# Reading a minibinder's interface with a MazG-domain protein

The starting design is a 93-residue helical minibinder that lays its first helix across a MazG nucleotide pyrophosphohydrolase domain-containing protein from Paenibacillus. All structures and outcomes here are computed predictions, unverified by experiment.

Target sequence: MVQMTSKRAADLLDQWIVFLDMDNPKAWDRDEYPYIKESLSVVRSVVKLLRGKNAGNAPSKKELAELLNEFIEEIALDDEQEWEKENRAFVQEVHEAAKFAVKFMR

Starting design: MDLHKAIRVVAYRLRRAERHGLAPDPELVERLIALLERLPEEEIIEWGEENEERWRRKAEAPGGSLVARIFLYVYLRVRGEPASLREALTRRR

Folding the sequences together gives this model.
């Protein structure tokens, strides 16, 4: 059994960025990418904090936790049944990582 | 872009606007419906059967989810049931 740790949560959130192409502007319509890029900035700041790094000019930990919770709900990360069957196990793991990160930043 | 990813991004943008009390962009609503209609009907039916109860709860909650109403509309229409786009798009109190 693998416990959720800050390292594991950071790794899962990094995998999430790649899975959703959040860091790939070519994968998105030109008018849509600015919105996903805002969420990317939040997730990247969270990853830095989980890895013990300075998040720089990022919002406070409390604000990042709120923004991450909003993203979780808005992208339906908390609702794995809305996702393709082949991806549901991964989505559930990322959701656990995101919940861990929210708690970590409180 | 994967069709499922496109649906999720448009849904995300609509949910985000709703959270901030903004009026939904009509072009984005039409885009979501158009994307959903590209899914195989069998996939929409299976997806809707798994999610209909949850979408109805989200649509009926205070503030009512526009995205849930759009998902329901597309599902019901594909299933051959009466469905009103006008009612799906009406803001809930």
């Amino acid at each position: 059994m693998v416990q959720m740790t800050s390292k594991r949560a950071a790794d899962l959130l990094d995998q999430w960025i790649v899975f959703l192409d959040m860091d790939n502007p070519k994968a998105w319509d030109r008018d849509e990418y600015p919105y996903i890029k805002e969420s990317l900035s939040v997730v990247r700041s969270v990853v830095k904090l989980l890895r013990g790094k300075n998040a720089g000019n990022a919002p406070s930990k409390k604000e990042l936790a709120e923004l991450l919770n909003e993203f979780i709900e808005e992208i339906a990360l908390d609702d794995e049944q809305e996702w393709e069957k082949e991806n549901r196990a991964f989505v559930q793991e990322v959701h656990e990582a995101a919940k861990f990160a929210v708690k970590f930043m409180r | 872009m994967d069709l499922h990813k496109a649906i999720r991004v448009v849904a995300y943008r609509l949910r985000r606007a709703e959270r901030h009390g903004l009026a939904p962009d009509p072009e984005l609503v039409e885009r979501l419906i158009a994307l959903l209609e590209r899914l195989p009907e069998e996939e929409i039916i299976e997806w809707g059967e798994e999610n209909e109860e949850r979408w109805r709860r989200k649509a009926e909650a205070p503030g009512g989810s526009l995205v849930a109403r759009i998902f329901l509309y597309v599902y019901l229409r594909v299933r051959g049931e009466p469905a009103s786009l006008r009612e799906a798009l009406t803001r809930r109190r």

On binder helix 1, Tyr12 sits in a pocket formed by target Tyr35, Phe71, Glu74 and Ile75, while nearby arginines and Lys5 pair with the target's acidic side chains. Binder helix 3 meets the target stretch from Asp79 to Arg88. Every edit is to the binder, and each variant is compared with the parent sequence, the best design so far.

## The contact faces of helices 1 and 3

Problem: Briefly, what does H4A+K5R+W47I+K58E do to binding?

Solution: It greatly impairs predicted binding. In the parent sequence, Lys5 and Lys58 pair with target Asp21 and Asp79, His4 touches target Glu84, and Trp47 hydrogen-bonds to the target Glu82 backbone. The variant cannot be placed reliably; repulsion between Glu58 and target Asp79 may contribute.

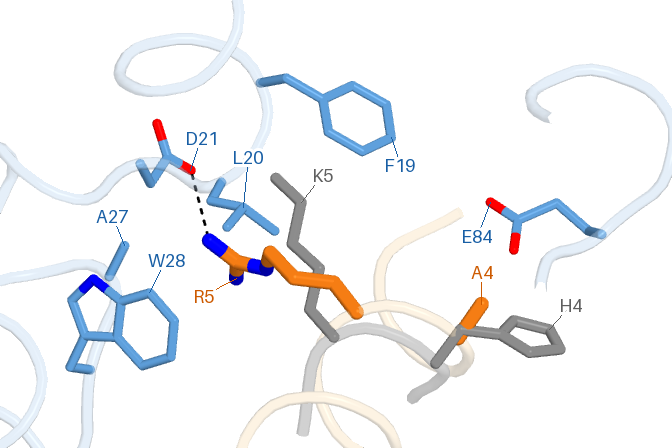
K5R and H4A near target Phe19, Asp21 and Glu84, with old side chains gray, new ones orange and target residues blue. In every panel, a dashed line is a polar contact in that particular model; the description keeps to bonds found in a majority of the models.

Problem: What verdict would you give R8D+Y12H+R15E+R16K?

Solution: Very unfavourable; predicted binding plunges, and no dependable pose remains. The edits alter pocket-filling Tyr12 and three arginines that paired with target Glu84, Glu82 and Glu38. Two arginines become acids, which this surface probably repels.

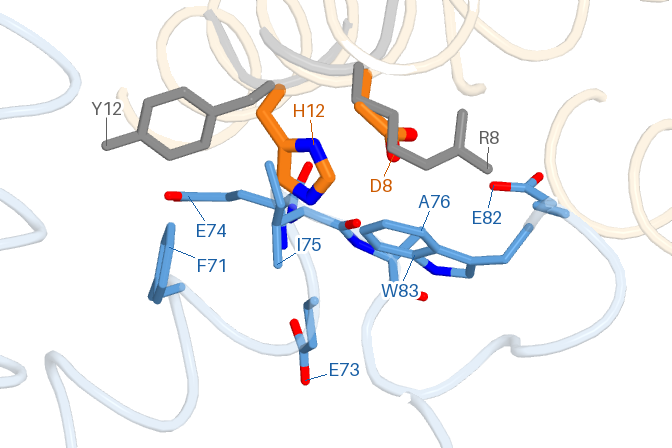
Y12H and R8D, overlaid on the earlier design's pose, near target Phe71, Ile75 and Trp83.

Problem: How would you describe the impact of H4A+K5H+N51T+F71K?

Solution: Negative for binding, as modelled. The variant's placement is uncertain. It gives up Lys5, which paired with target Asp21, and Asn51, which bonded to the target Gln81 backbone, but no single edit can be blamed.

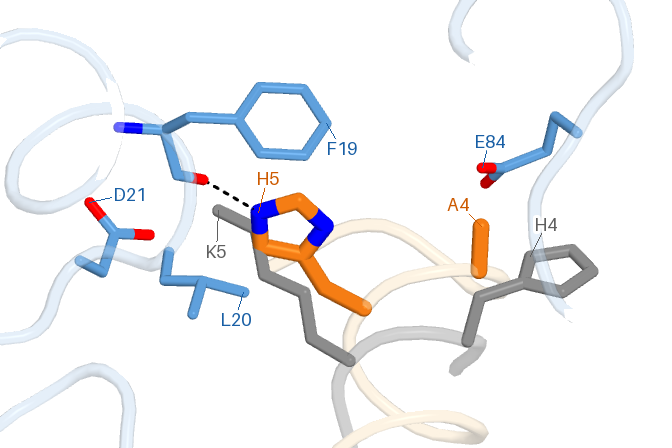
K5H and H4A near target Phe19, Asp21 and Glu84.

Problem: Is R54N worse at binding than the parent sequence?

Solution: No, it is predicted to be better, and is carried forward. Binder Arg54's salt bridge with target Asp79 becomes a hydrogen bond from the shorter, neutral asparagine. That exchange does not obviously explain the gain.

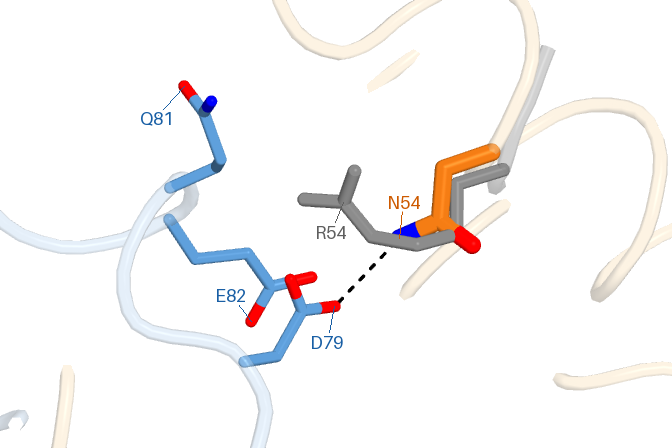
R54N beside target Asp79, Gln81 and Glu82.

Problem: Judge K5E+R8I+V10R+W47S: does binding drop?

Solution: Yes, predicted binding drops steeply, leaving no trustworthy pose. Binder Lys5 paired with target Asp21, which glutamate would probably repel. Binder Arg8 and Trp47 both hydrogen-bonded to the target Glu82 backbone, so their replacement may also matter.

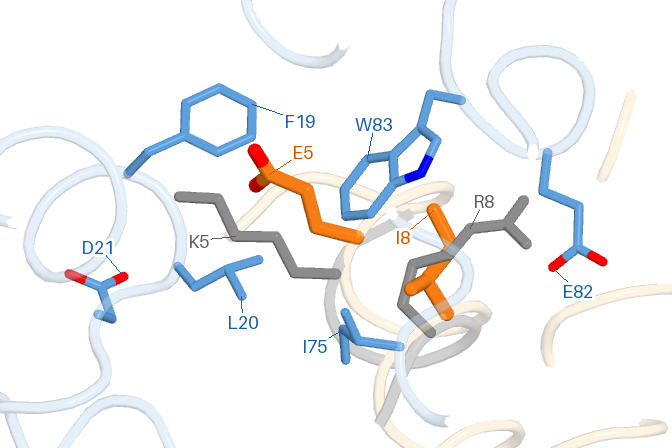
K5E and R8I near target Asp21, Glu82 and Trp83.

Problem: Briefly, what does A11K+R13V+E50R do to binding?

Solution: It severely impairs modelled binding, and the variant's position is unresolved. Binder Arg13 paired with target Asp31, and binder Glu50 with target Lys85 and Arg88. Arginine plausibly suits that basic patch poorly.

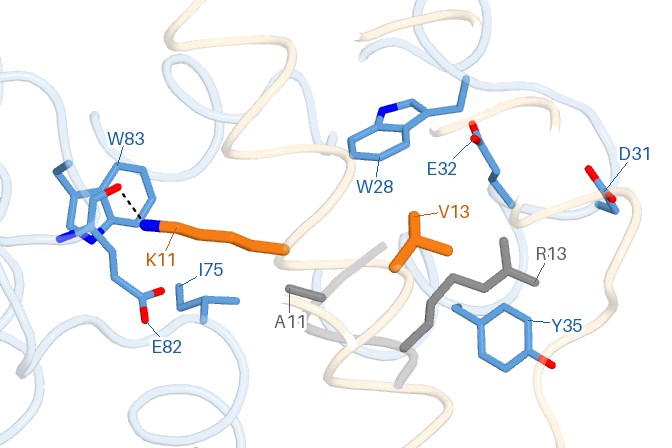
R13V and A11K near target Asp31, Glu32 and Tyr35.

## The central pocket and its borders

Problem: What verdict would you give H4R+Y12M+F71K?

Solution: Favourable; predicted binding goes up, and all three edits are kept. Flexible, nonpolar Met12 fills the same pocket as tyrosine, while binder Arg16 takes over hydrogen bonding to target Ser39. Binder Lys71 forms a salt bridge with target Glu82, which phenylalanine only grazed, and Arg4 makes little contact. The credit cannot be divided.

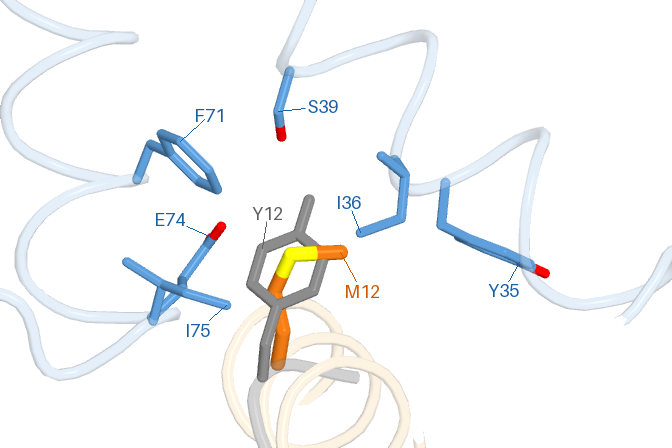
Y12M among target Tyr35, Ser39, Phe71 and Ile75.

Problem: How would you describe the impact of K5L?

Solution: Negative, according to the prediction. Binder Leu5 rests against target Leu20 and Trp28 but cannot form lysine's salt bridge with target Asp21. Hydrophobic contact apparently does not repay the lost charge pair.

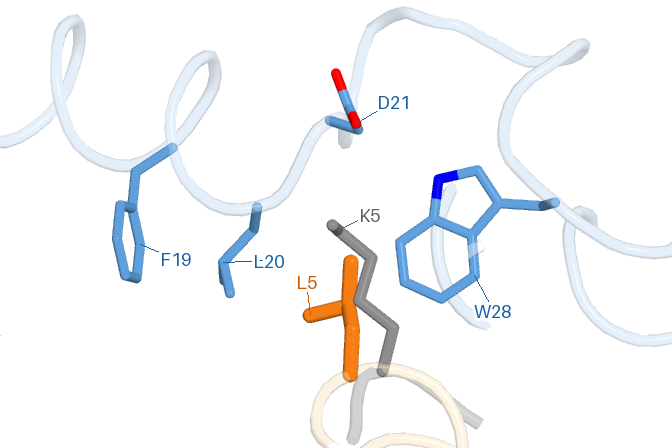
K5L beside target Leu20, Asp21 and Trp28.

Problem: Is R8H+H20R+W47R+N54R worse at binding than the parent sequence?

Solution: No, it is computed to be better, and becomes the parent sequence. His8 stays against target Trp83 and trades a salt bridge with target Glu84 for a hydrogen bond. Arg47 pairs with that glutamate, giving up tryptophan's contacts with target Glu82. Arg20 newly reaches target Glu38, and the restored Arg54 bridges target Asp79 and Glu82. Broader charge pairing may explain the joint gain.

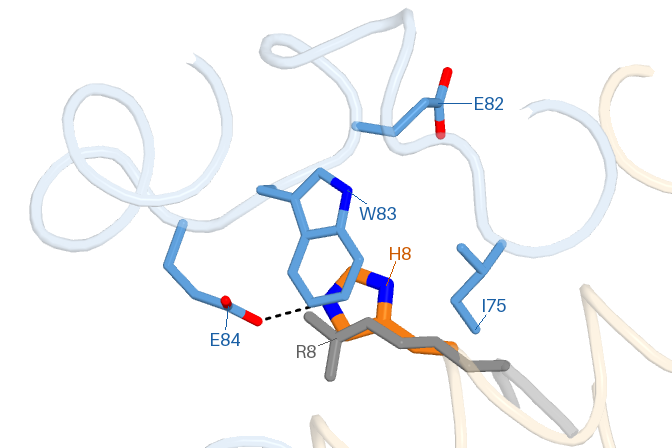
R8H beside target Trp83 and Glu84.

## The charged rim

Problem: Judge M1A+R16L+R19H+E50D: does binding drop?

Solution: Yes, predicted binding falls sharply, with no reliable placement. Binder Arg16 engaged target Tyr35, Glu38, Ser39 and Glu74 through polar bonds that leucine cannot make. Binder Met1, Arg19 and Glu50 also had target partners, so the cause may be shared.

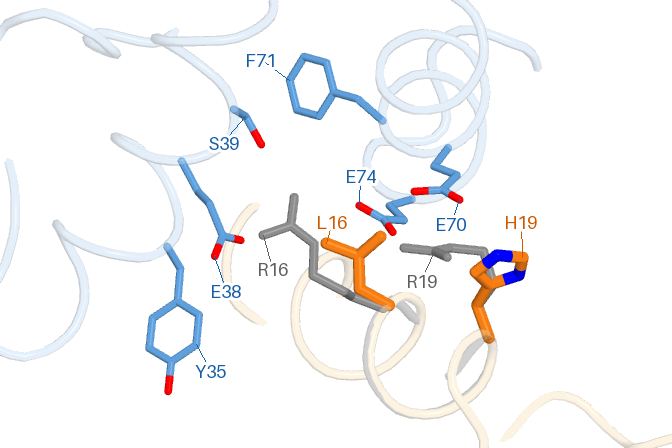
R16L and R19H, overlaid on the earlier design's pose, near target Glu38, Glu70 and Glu74.

Problem: Briefly, what does R47F+E81L+T90R do to binding?

Solution: It improves predicted binding, and all three edits stay. Phe47 lies against target Glu82, replacing arginine's salt bridge with target Glu84. Binder positions 81 and 90 make no lasting target contact before or after, and the contacts leave the gain unexplained.

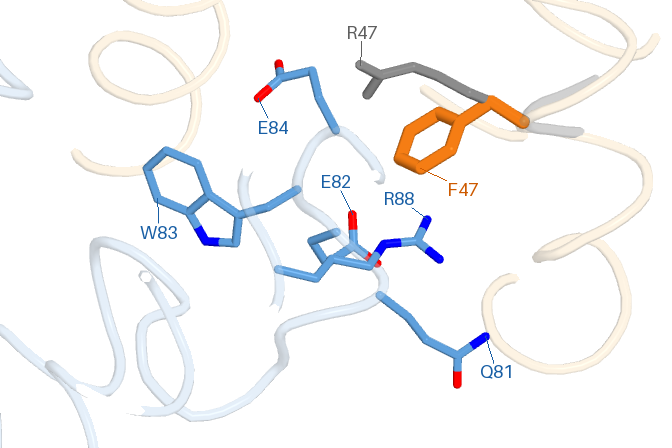
R47F near target Glu82 and Glu84.

Problem: What verdict would you give R19K?

Solution: Unfavourable; expected binding goes down. Binder Arg19 bridged target Glu70 and Glu74, whereas lysine pairs only with target Glu73. Binder Arg20 also loses target Glu38. Arginine's broad guanidinium group seems to offer something that charge alone does not.

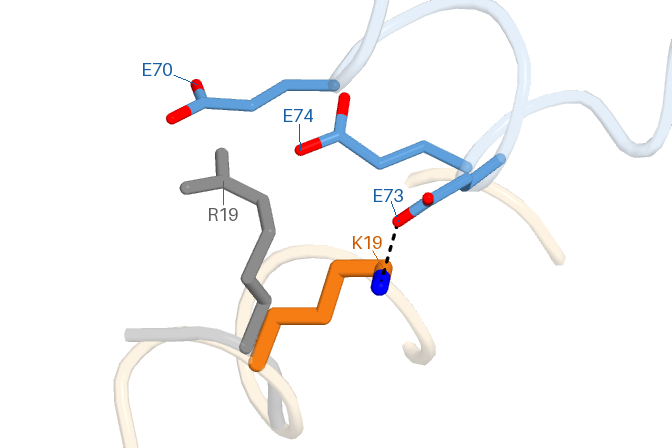
R19K beside target Glu70, Glu73 and Glu74.

Problem: How would you describe the impact of R13T+F47E+R54Y?

Solution: Negative for modelled binding. Thr13 still touches target Tyr35, but Glu47 loses contact with target Glu82, and Tyr54 turns salt bridges with target Asp79 and Glu82 into hydrogen bonds. Binder Glu46 and Glu50 also lose their salt bridges, suggesting a looser hold by helix 3.

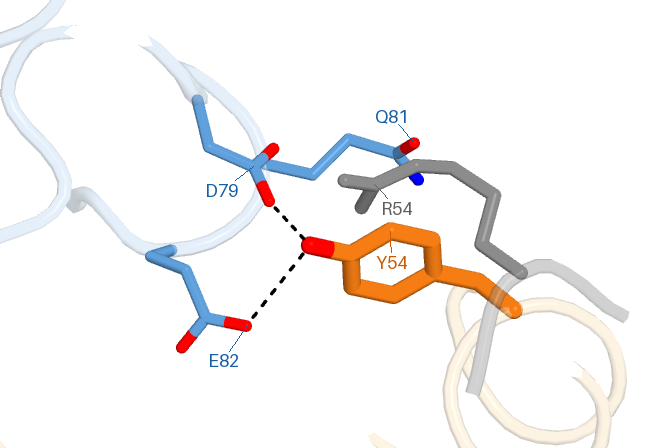
R54Y beside target Asp79, Gln81 and Glu82.

## Along helix 1 and its neighbours

Problem: Is H8E worse at binding than the parent sequence?

Solution: Yes, it is predicted to be much worse. Binder Glu8 still touches target Trp83, but loses histidine's hydrogen bond to target Glu84 and sits near target Glu82, where repulsion is likely. Binder Lys5 also loses its salt bridge.

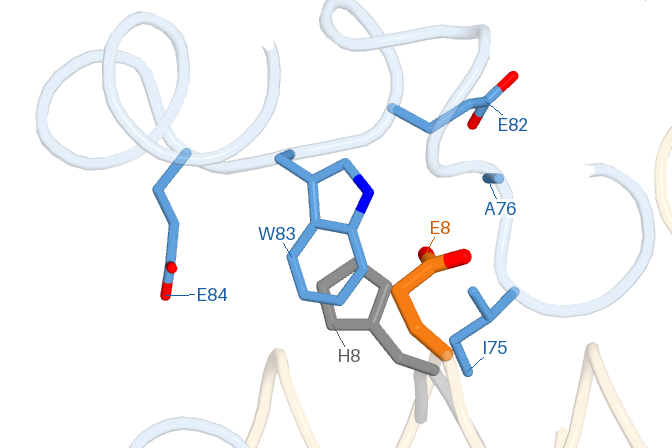
H8E near target Glu82, Trp83 and Glu84.

Problem: Judge A6P+R19N+E50Q: does binding drop?

Solution: Yes, computed binding drops heavily. Asn19 and Gln50 hydrogen-bond to target Glu73 and Arg88 in place of the former salt bridges. Pro6, like alanine, only brushes target Trp28, but may distort helix 1, where Met1, Lys5 and His8 each lose a contact.

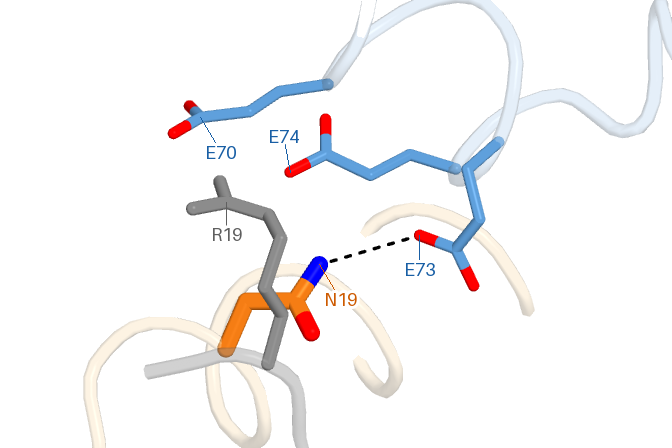
R19N beside target Glu70, Glu73 and Glu74.

Problem: Briefly, what does R19K+R31M+R54K do to binding?

Solution: It strongly impairs predicted binding. Lys19 again shifts its charge pairing to target Glu73, and Met31 forfeits salt bridges with target Asp31 and Glu32. Lys54 keeps arginine's acidic partners, but binder Lys58 loses target Glu82. These losses probably add up.

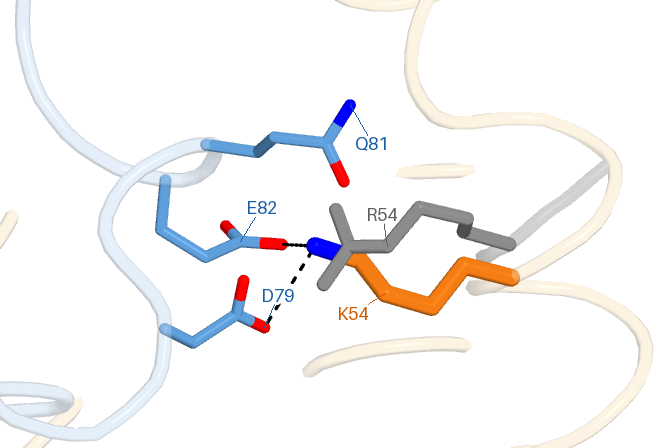
R54K beside target Asp79, Gln81 and Glu82.

Problem: What verdict would you give A6F+H8L+R19K?

Solution: Very unfavourable; modelled binding goes far down. Phe6 gains packing against target Trp28 and Asp29, but Leu8 cannot hydrogen-bond to target Glu84, and Lys19 exchanges target Glu70 and Glu74 for Glu73. The extra packing apparently fails to compensate.

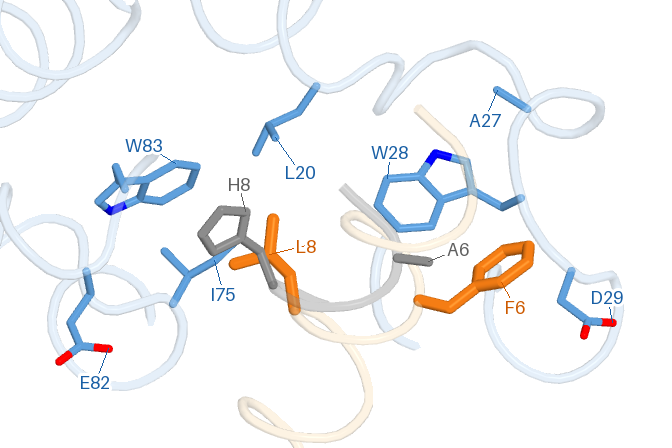
H8L and A6F near target Trp28, Asp29 and Trp83.

## The whole interface

The best design overall is the R47F+E81L+T90R variant, predicted to bind far better than the starting design. Its accumulated edits are H4R+R8H+Y12M+H20R+W47F+F71K+E81L+T90R, with position 54 back at arginine.

Final design: MDLRKAIHVVAMRLRRAERRGLAPDPELVERLIALLERLPEEEIIEFGEENEERWRRKAEAPGGSLVARIKLYVYLRVRGLPASLREALRRRR

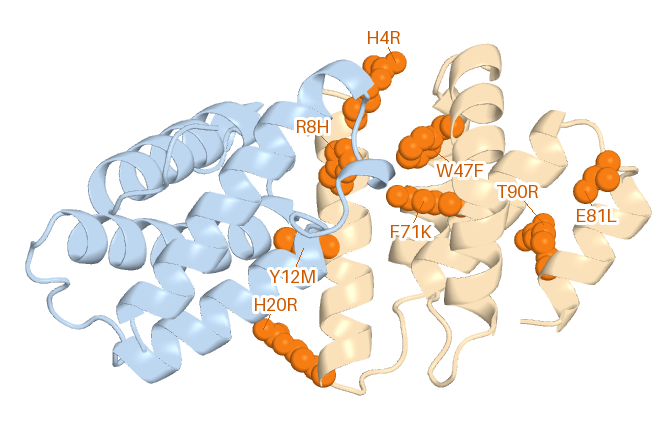
The final complex, with the target pale blue, the binder pale orange and side chains that differ from the start as orange spheres.

The predictions favour a nonpolar centre surrounded by matched charges. On binder helix 1, that means Met12 in the pocket, Lys5 facing target Asp21, and His8 packing against target Trp83 while hydrogen-bonding to target Glu84. Binder arginines at 16, 19 and 20 serve target Glu38, Glu70 and Glu74. Elsewhere, binder Arg31, Arg54, Lys58 and Lys71 meet further acids, Phe47 supplies packing, and Glu50 complements target Arg88.

Single edits support the choices at binder positions 5, 8 and 19; the others rest on grouped edits or contacts alone. The predictions argue against placing acids near target Asp21 or Glu82, trading polar anchors for hydrophobic contact, putting proline in helix 1, and assuming that lysine can stand in for Arg19.